User: The target is the CdiI immunity protein domain-containing protein from Candidatus Competibacteraceae.

Target sequence: MTENQYPRLADFMGGWFHQDFDIEGETVAEVVAVFLNVTPLVEQEALRADIERFLAEHMHQLDDDFEAIFQPDVLPYALSGSTRAFLEEIRALLAPD

Starting binder: MTPEELYETREDLIEIAFQAGDYELAIRHARTIAEEFPDKRAFMERVIEQLEIALARQRARAQ

This is the structural model for those sequences.
């Protein structure tokens, strides 16, 4: 329907931080660790690229733009303390070993 | 200080409090943003709602 400019990040938010996510029961790091274990490297790199591109293109209105584009059920502020911290944490966890 | 810089400063306070595990303080900073930035109020009320869930669970596990 509506084309998302960040399709891997959109799929990641919808699939891994959906409305039934237990904010207190899982950390961002724990979620990403499972994602890394079940997801091909090329898709991990595509997600990291989407995050890097989003941060570069939306740095001045990060909260507003993230909300508008991804409409997250679980807010990054409740996961990592801010939208920036959330995205930077995930990007760092996606770095190759 | 521009309004954008003030917002970013308040955002940093939420992040710092959250990462220290002080959800009550993070909520207070989010309320300050809601008061200072009316266009952010609805968003910050959602943030507060989710942080209050985290706070309640933190307190239940600590007691």
């Amino acid at each position: 329907m509506t084309e998302n400019q960040y399709p891997r990040l959109a799929d990641f938010m919808g699939g891994w931080f959906h409305q039934d996510f237990d904010i207190e029961g899982e950390t961002v790091a724990e979620v990403v660790a499972v994602f890394l274990n079940v997801t091909p490297l090329v898709e991990q790199e595509a997600l990291r690229a989407d995050i890097e591109r989003f941060l570069a293109e939306h740095m001045h209105q990060l909260d507003d733009d993230f909300e508008a584009i991804f409409q997250p059920d679980v807010l990054p502020y409740a996961l990592s303390g801010s939208t920036r911290a959330f995205l930077e944490e995930i990007r760092a966890l996606l770095a190759p070993d | 200080m521009t309004p954008e810089e003030l917002y970013e400063t308040r955002e940093d306070l939420i992040e710092i409090a959250f990462q220290a595990g002080d959800y009550e303080l993070a909520i207070r900073h989010a309320r300050t943003i809601a008061e200072e930035f009316p266009d952010k109020r609805a968003f910050m009320e959602r943030v507060i709602e989710q942080l209050e869930i985290a706070l309640a669970r933190q307190r239940a596990r600590a007691q």

Advisor: All structures and binding outcomes here are computer predictions, not measurements.

User: What happens if the binder takes Ile14 to Glu, Arg46 to Ile and Arg57 to Ala together?

Advisor: The combination is expected to hurt, and the binder docks differently. Ile14 lay against the target's Tyr77, whereas Glu14 hydrogen-bonds to its His60. Arg46 and Arg57 give up salt bridges to the target's Glu67 and Asp22, and Ile46 lands by its Ala56 and Glu57. No single mutation can be blamed. The starting design remains the baseline.

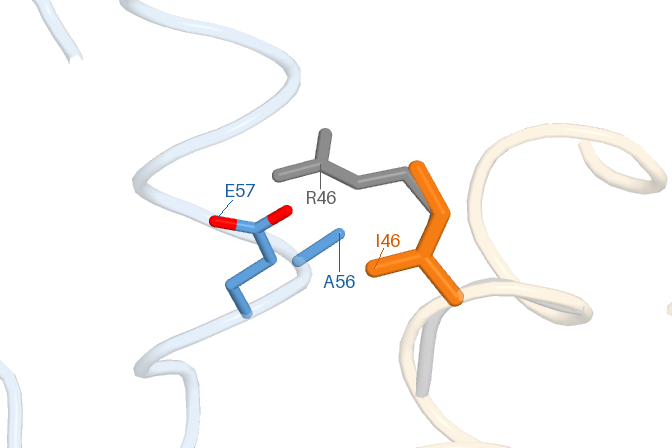
Arg46 to Ile near target Ala56 and Glu57, with the old binder laid onto the new pose, the old side chain gray, the new one orange and target residues blue. Here and below, any dashes link polar atoms that lie close in one sampled model; the description keeps to bonds found in a majority of the models.

User: What about Glu15 to Ala, in the binder's first helix?

Advisor: This is expected to help, and it becomes the baseline. Glu15 lay across the target's Gly81, Ser82 and Ala85, hydrogen-bonding to Ser82. Ala15 nestles against Gly81 and forms a backbone-to-backbone hydrogen bond with it, so a small side chain probably lets the helix approach this loop more closely. The binder's Glu11 also trades its contact with the target's Tyr77 for a salt bridge to Arg84.

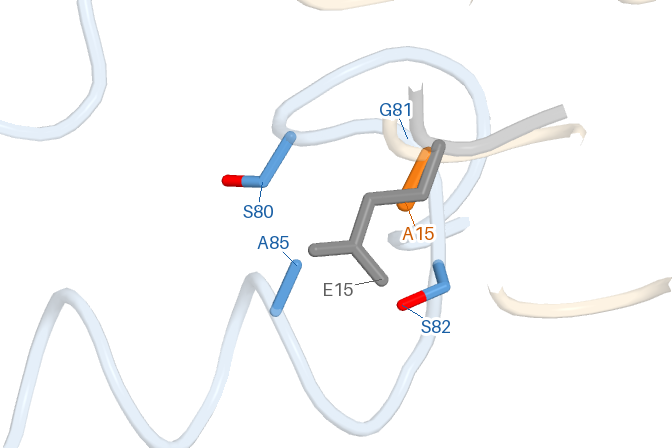
Glu15 to Ala beside target Ser80, Gly81, Ser82 and Ala85.

User: And Lys40 to Arg, in the third helix?

Advisor: It is expected to hurt, so Lys40 stays. Both side chains form a salt bridge with the target's Asp64, and the contacts do not explain the difference.

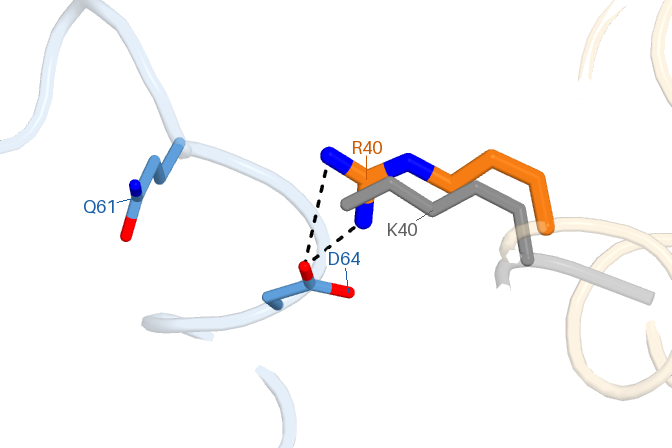
Lys40 to Arg with target Gln61 and Asp64.

User: How does Phe18 to Ile fare?

Advisor: Expect it to hurt badly. The phenylalanine ring covers the target's Ala78, Leu79, Ser80 and Gly81, while isoleucine reaches only Leu79. The binder's Tyr7 also loses its hold on the target's Asp63. This stretch seems to need a broad, flat face, which a branched side chain cannot supply.

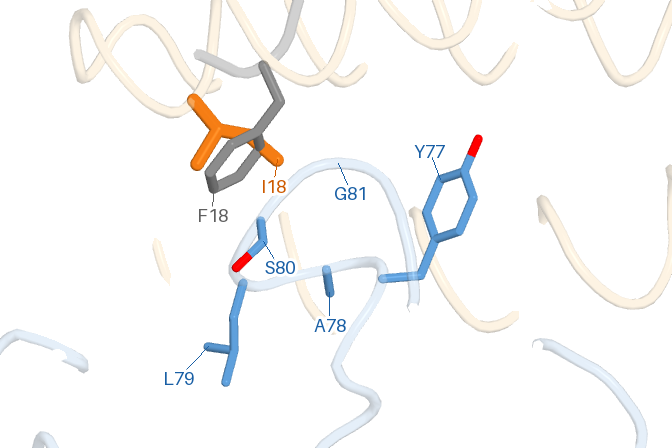
Phe18 to Ile beside target residues Tyr77 through Gly81.

User: What does Ala15 to Gly do?

Advisor: It is expected to hurt a great deal. Glycine only grazes the target's Gly81, the backbone hydrogen bond disappears, and the binder's Glu11 loses its bridge to the target's Arg84. Alanine's methyl group probably provides a snug fit while steadying the helix, which flexible glycine tends to weaken.

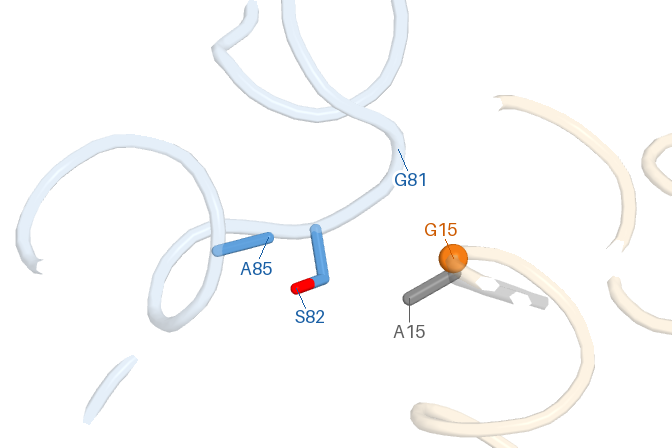
Ala15 to Gly near target Gly81, Ser82 and Ala85.

User: And Arg57 to Met, toward the end of the third helix?

Advisor: No real change is expected, so the baseline keeps Arg57. The arginine forms salt bridges with the target's Asp22 and Glu24, while methionine simply rests against Glu24. These charge pairs apparently add little, perhaps because water competes for them at the edge of the interface.

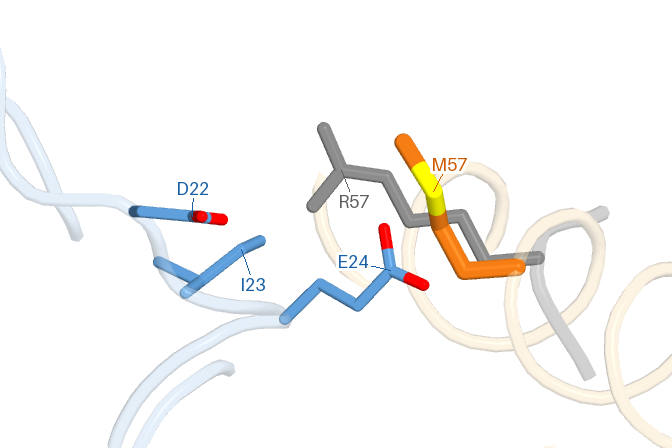
Arg57 to Met with target Asp22, Ile23 and Glu24.

User: What comes of Tyr7 to Lys?

Advisor: That mutation is expected to hurt. Tyr7 leans on the target's Asp63 and hydrogen-bonds to it. Lysine could in principle pair with that acid, but finds no lasting contact, and the binder's Glu11 lets go of the target's Ser82 and Arg84. The ring's shape and reach seem to matter more than an opposite charge.

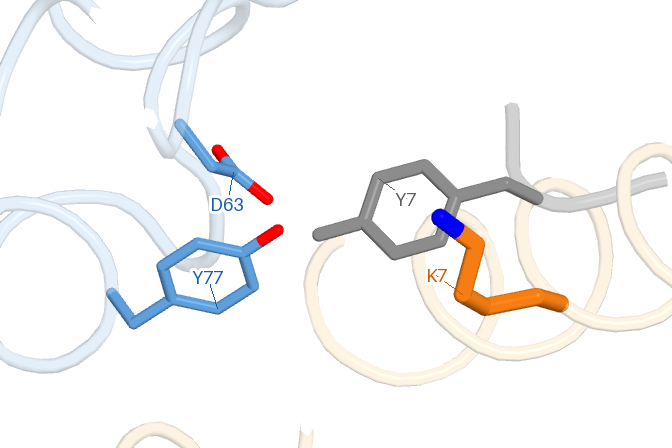
Tyr7 to Lys near target Asp63 and Tyr77.

User: How about Gln19 to Glu?

Advisor: This is expected to hurt. Gln19 hydrogen-bonds to the backbone of the target's Ser80, and glutamate makes no stable contact. The two are nearly the same shape, but only the amide can donate a hydrogen bond, which is the likely difference.

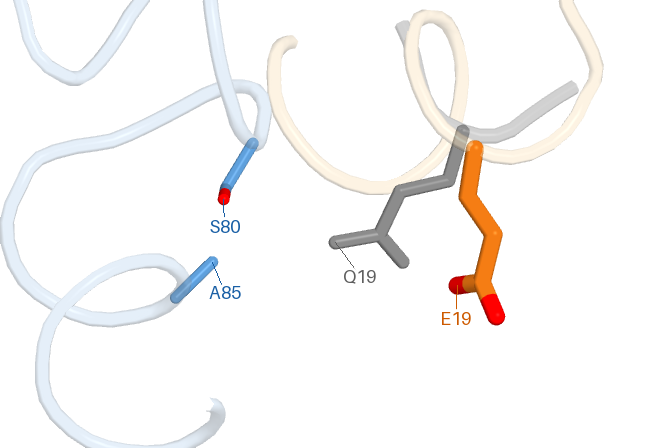
Gln19 to Glu near target Ser80 and Ala85.

User: Suppose Ile14 to Phe, Leu51 to Phe and Arg61 to Gly come together?

Advisor: They are expected to hurt severely, leaving no reliable model of the complex. In the baseline, Ile14 touches the target's Tyr77, Leu51 brushes its Tyr77 and Ala78, and Arg61 pairs with its Glu24. The added rings might crowd Tyr77, but the mutations cannot be judged separately.

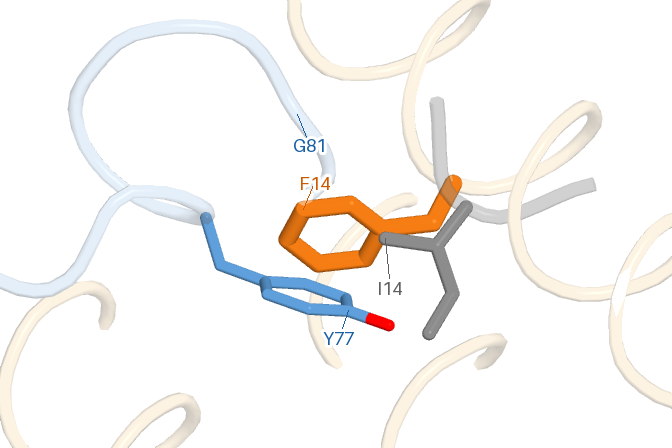
Ile14 to Phe with target Tyr77 and Gly81.

User: What is the effect of Gln50 to Asn?

Advisor: It is expected to hurt substantially. From the third helix, Gln50 hydrogen-bonds to the backbone of the target's Asp73 and Leu75. Asparagine keeps only a contact with the target's Ala78, and the binder's Phe43 also comes away from the target's Leu75. The amide is the same, but one carbon shorter it apparently cannot reach the loop.

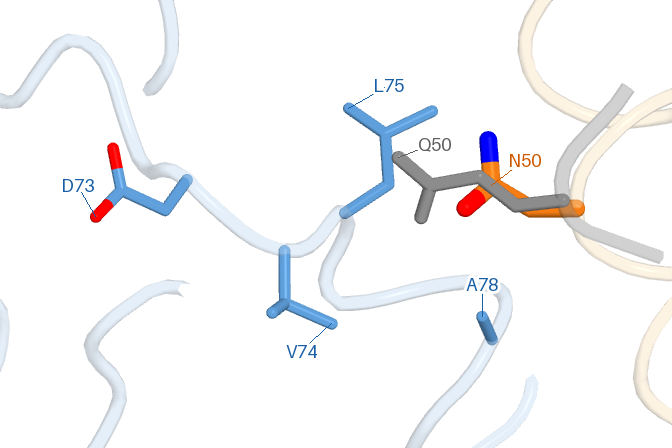
Gln50 to Asn beside target Asp73, Val74, Leu75 and Ala78.

User: And Arg61 to Ser, near the binder's C-terminus?

Advisor: The prediction is essentially unchanged, and Arg61 stays. Serine drops the salt bridge to the target's Glu24 and gains nothing in its place. As at position 57, pairing with this acidic patch looks dispensable.

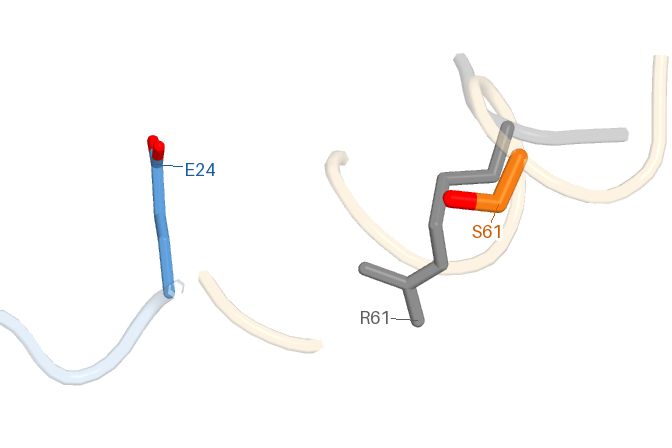
Arg61 to Ser with target Glu24.

User: What about Glu11 to Gly, Asp12 to Leu and Phe18 to Trp in one design?

Advisor: This set is expected to hurt heavily, and no trustworthy binding arrangement emerges. Before, Glu11 paired with the target's Arg84, Phe18 covered its Ala78 to Gly81, and Asp12 had no regular partner. Glycine may loosen the helix, or tryptophan may be too bulky, but this design cannot say which mutation is responsible.

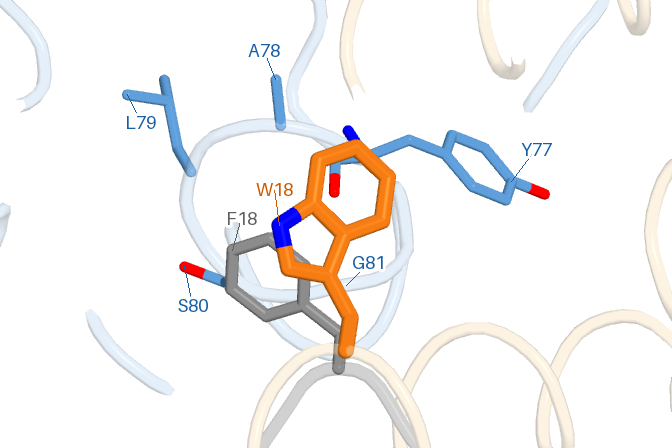
Phe18 to Trp beside target residues Tyr77 through Gly81, with the variant laid onto the earlier design's pose.

User: How does Val47 to Leu turn out?

Advisor: It too is expected to hurt severely, with no dependable placement for the binder. Val47 sits in the third helix against the target's Tyr77. Leucine is also hydrophobic but longer and branched farther out, which suggests there is little spare room beside that ring.

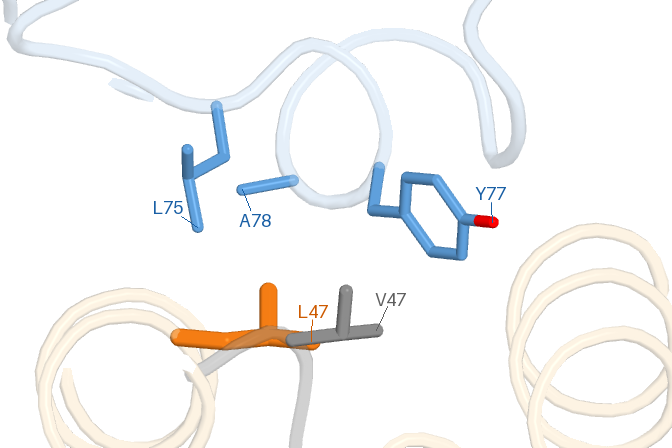
Val47 to Leu near target Leu75, Tyr77 and Ala78.

User: And Phe18 to His with Arg57 to Met and Arg61 to Trp?

Advisor: Together they are expected to hurt. His18 hydrogen-bonds to the backbone of the target's Ala78 but no longer touches Leu79, and the binder's Gln19 loses its bond to the target's Ser80. The salt bridges from positions 57 and 61 also go. Since Met57 alone made little difference, His18 is a plausible cause, though it is not isolated here.

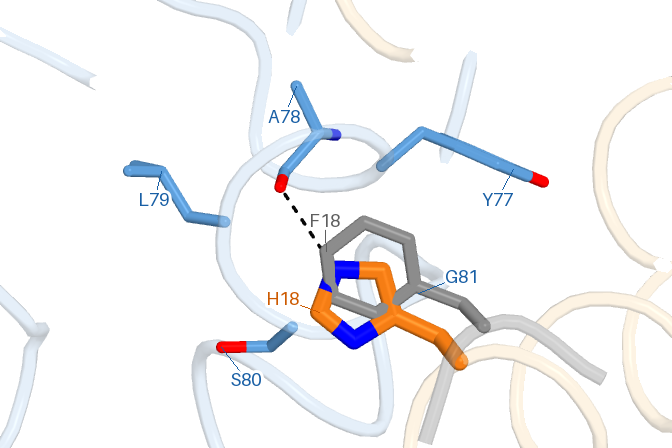
Phe18 to His beside target residues Tyr77 through Gly81.

User: What happens with Tyr7 to Asp?

Advisor: The mutation is expected to hurt greatly. The hydrogen bond and packing with the target's Asp63 vanish, and the binder's Met44 slips off the target's Tyr77. Like lysine, aspartate lacks the ring, and it also brings a negative charge toward an acidic patch, which may be why it fares worse.

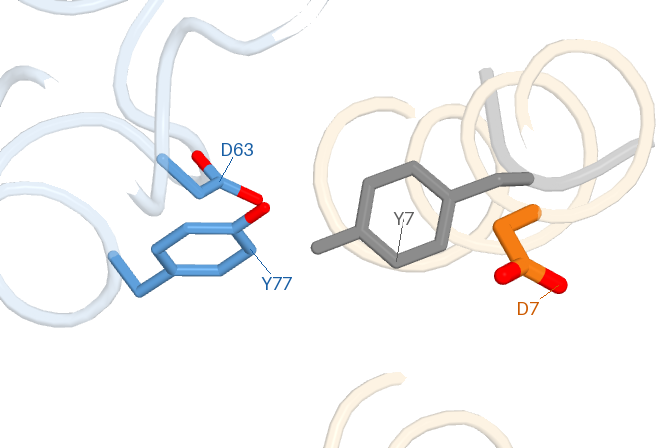
Tyr7 to Asp near target Asp63 and Tyr77.

User: How about Glu8 to Arg?

Advisor: This is expected to help, and the baseline now carries Arg8 along with Ala15. Glu8, in the first helix, only skimmed the target's Met59, His60 and Arg84. Arg8 lies against Arg84 despite their like charges, and the binder's Glu4 gains a hydrogen bond and packing with the target's His60. Arginines can stack their flat ends, so the benefit may come from that added surface, from Glu4, or from both.

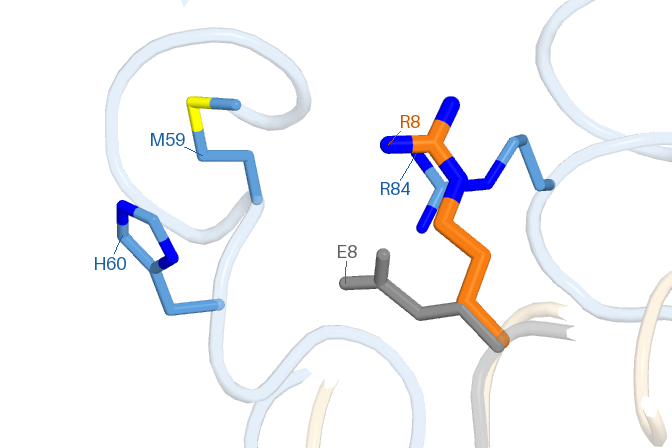
Glu8 to Arg with target Met59, His60 and Arg84.

User: What does Phe18 to His do by itself?

Advisor: On its own it is expected to hurt, so Phe18 stays. This time histidine spans the target's Ala78 to Gly81, as phenylalanine does, and adds a hydrogen bond to the Ala78 backbone. Yet the binder's Gln19 again loses its bond to the target's Ser80. A smaller, more polar ring seems a poorer match, although it costs less than isoleucine did.

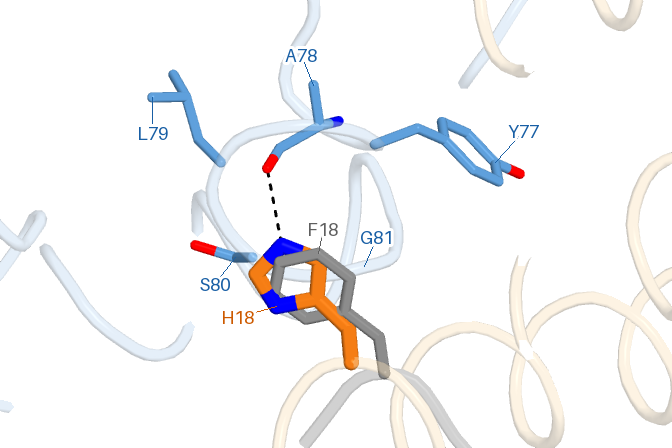
Phe18 to His alone, beside target residues Tyr77 through Gly81.

User: And Glu11 to Ser, Ile14 to Val and Ala54 to Val?

Advisor: The three are expected to help, and all join the baseline. Glu11 paired with the target's Arg84 but sat close to its negatively charged Asp63. Ser11 gives up both interactions and hydrogen-bonds to the target's Tyr77. Val14 keeps isoleucine's contact with that ring, and Val54 lightly touches the target's Ala78, where alanine made no regular contact. Relief of charge repulsion and a neater fit around Tyr77 are plausible reasons, but no mutation can be credited alone.

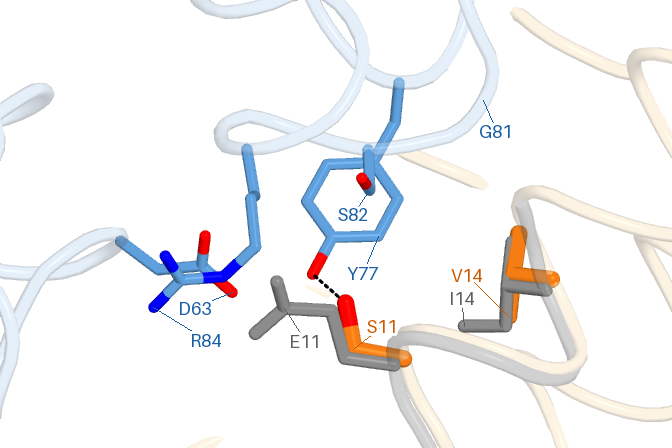
Glu11 to Ser and Ile14 to Val with target Asp63, Tyr77, Gly81, Ser82 and Arg84.

User: Which design is best overall?

Advisor: The one carrying Arg8, Ser11, Val14, Ala15 and Val54. It is predicted to bind far better than the start, with a confidently modelled interface.

Its sequence is: MTPEELYRTRSDLVAIAFQAGDYELAIRHARTIAEEFPDKRAFMERVIEQLEIVLARQRARAQ

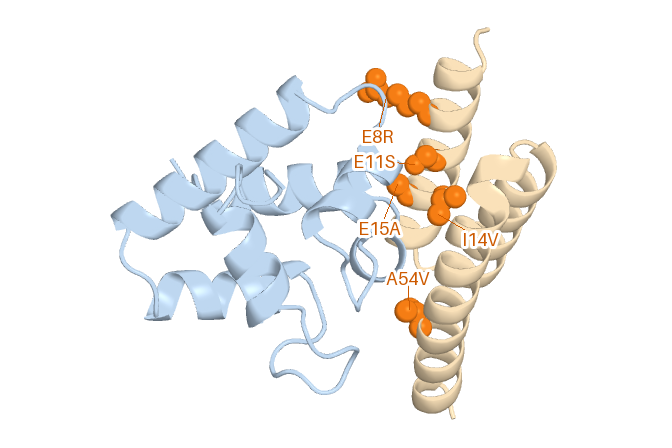
The whole final complex, with the target pale blue, the binder pale orange and side chains that differ from the start as orange spheres.

User: So what does this target want from a binder?

Advisor: The predictions favor a close fit of the first and third helices around the target's stretch from Asp73 to Gly81. Its Tyr77 is surrounded by the binder's hydrophobic Val14, Phe43, Met44 and Val47, with a hydrogen bond from Ser11. The binder does best with a flat, nonpolar ring at 18 and alanine at 15 against the target's Gly81, while glutamines at 19 and 50 reach the target's backbone.

Around that core, they favor the binder's Tyr7 at the target's Asp63, Lys40 at Asp64 and Arg8 against Arg84. The binder's Arg46 pairs with the target's Glu67 throughout the best design's interface model but was never changed alone, and the salt bridges from 57 and 61 each look optional.

The predictions argue against leucine at 47, glycine at 15, isoleucine or histidine at 18, a charge at 7 or 19, and a shorter amide at 50. Even conservative swaps can be costly where the fit depends on exact length and shape.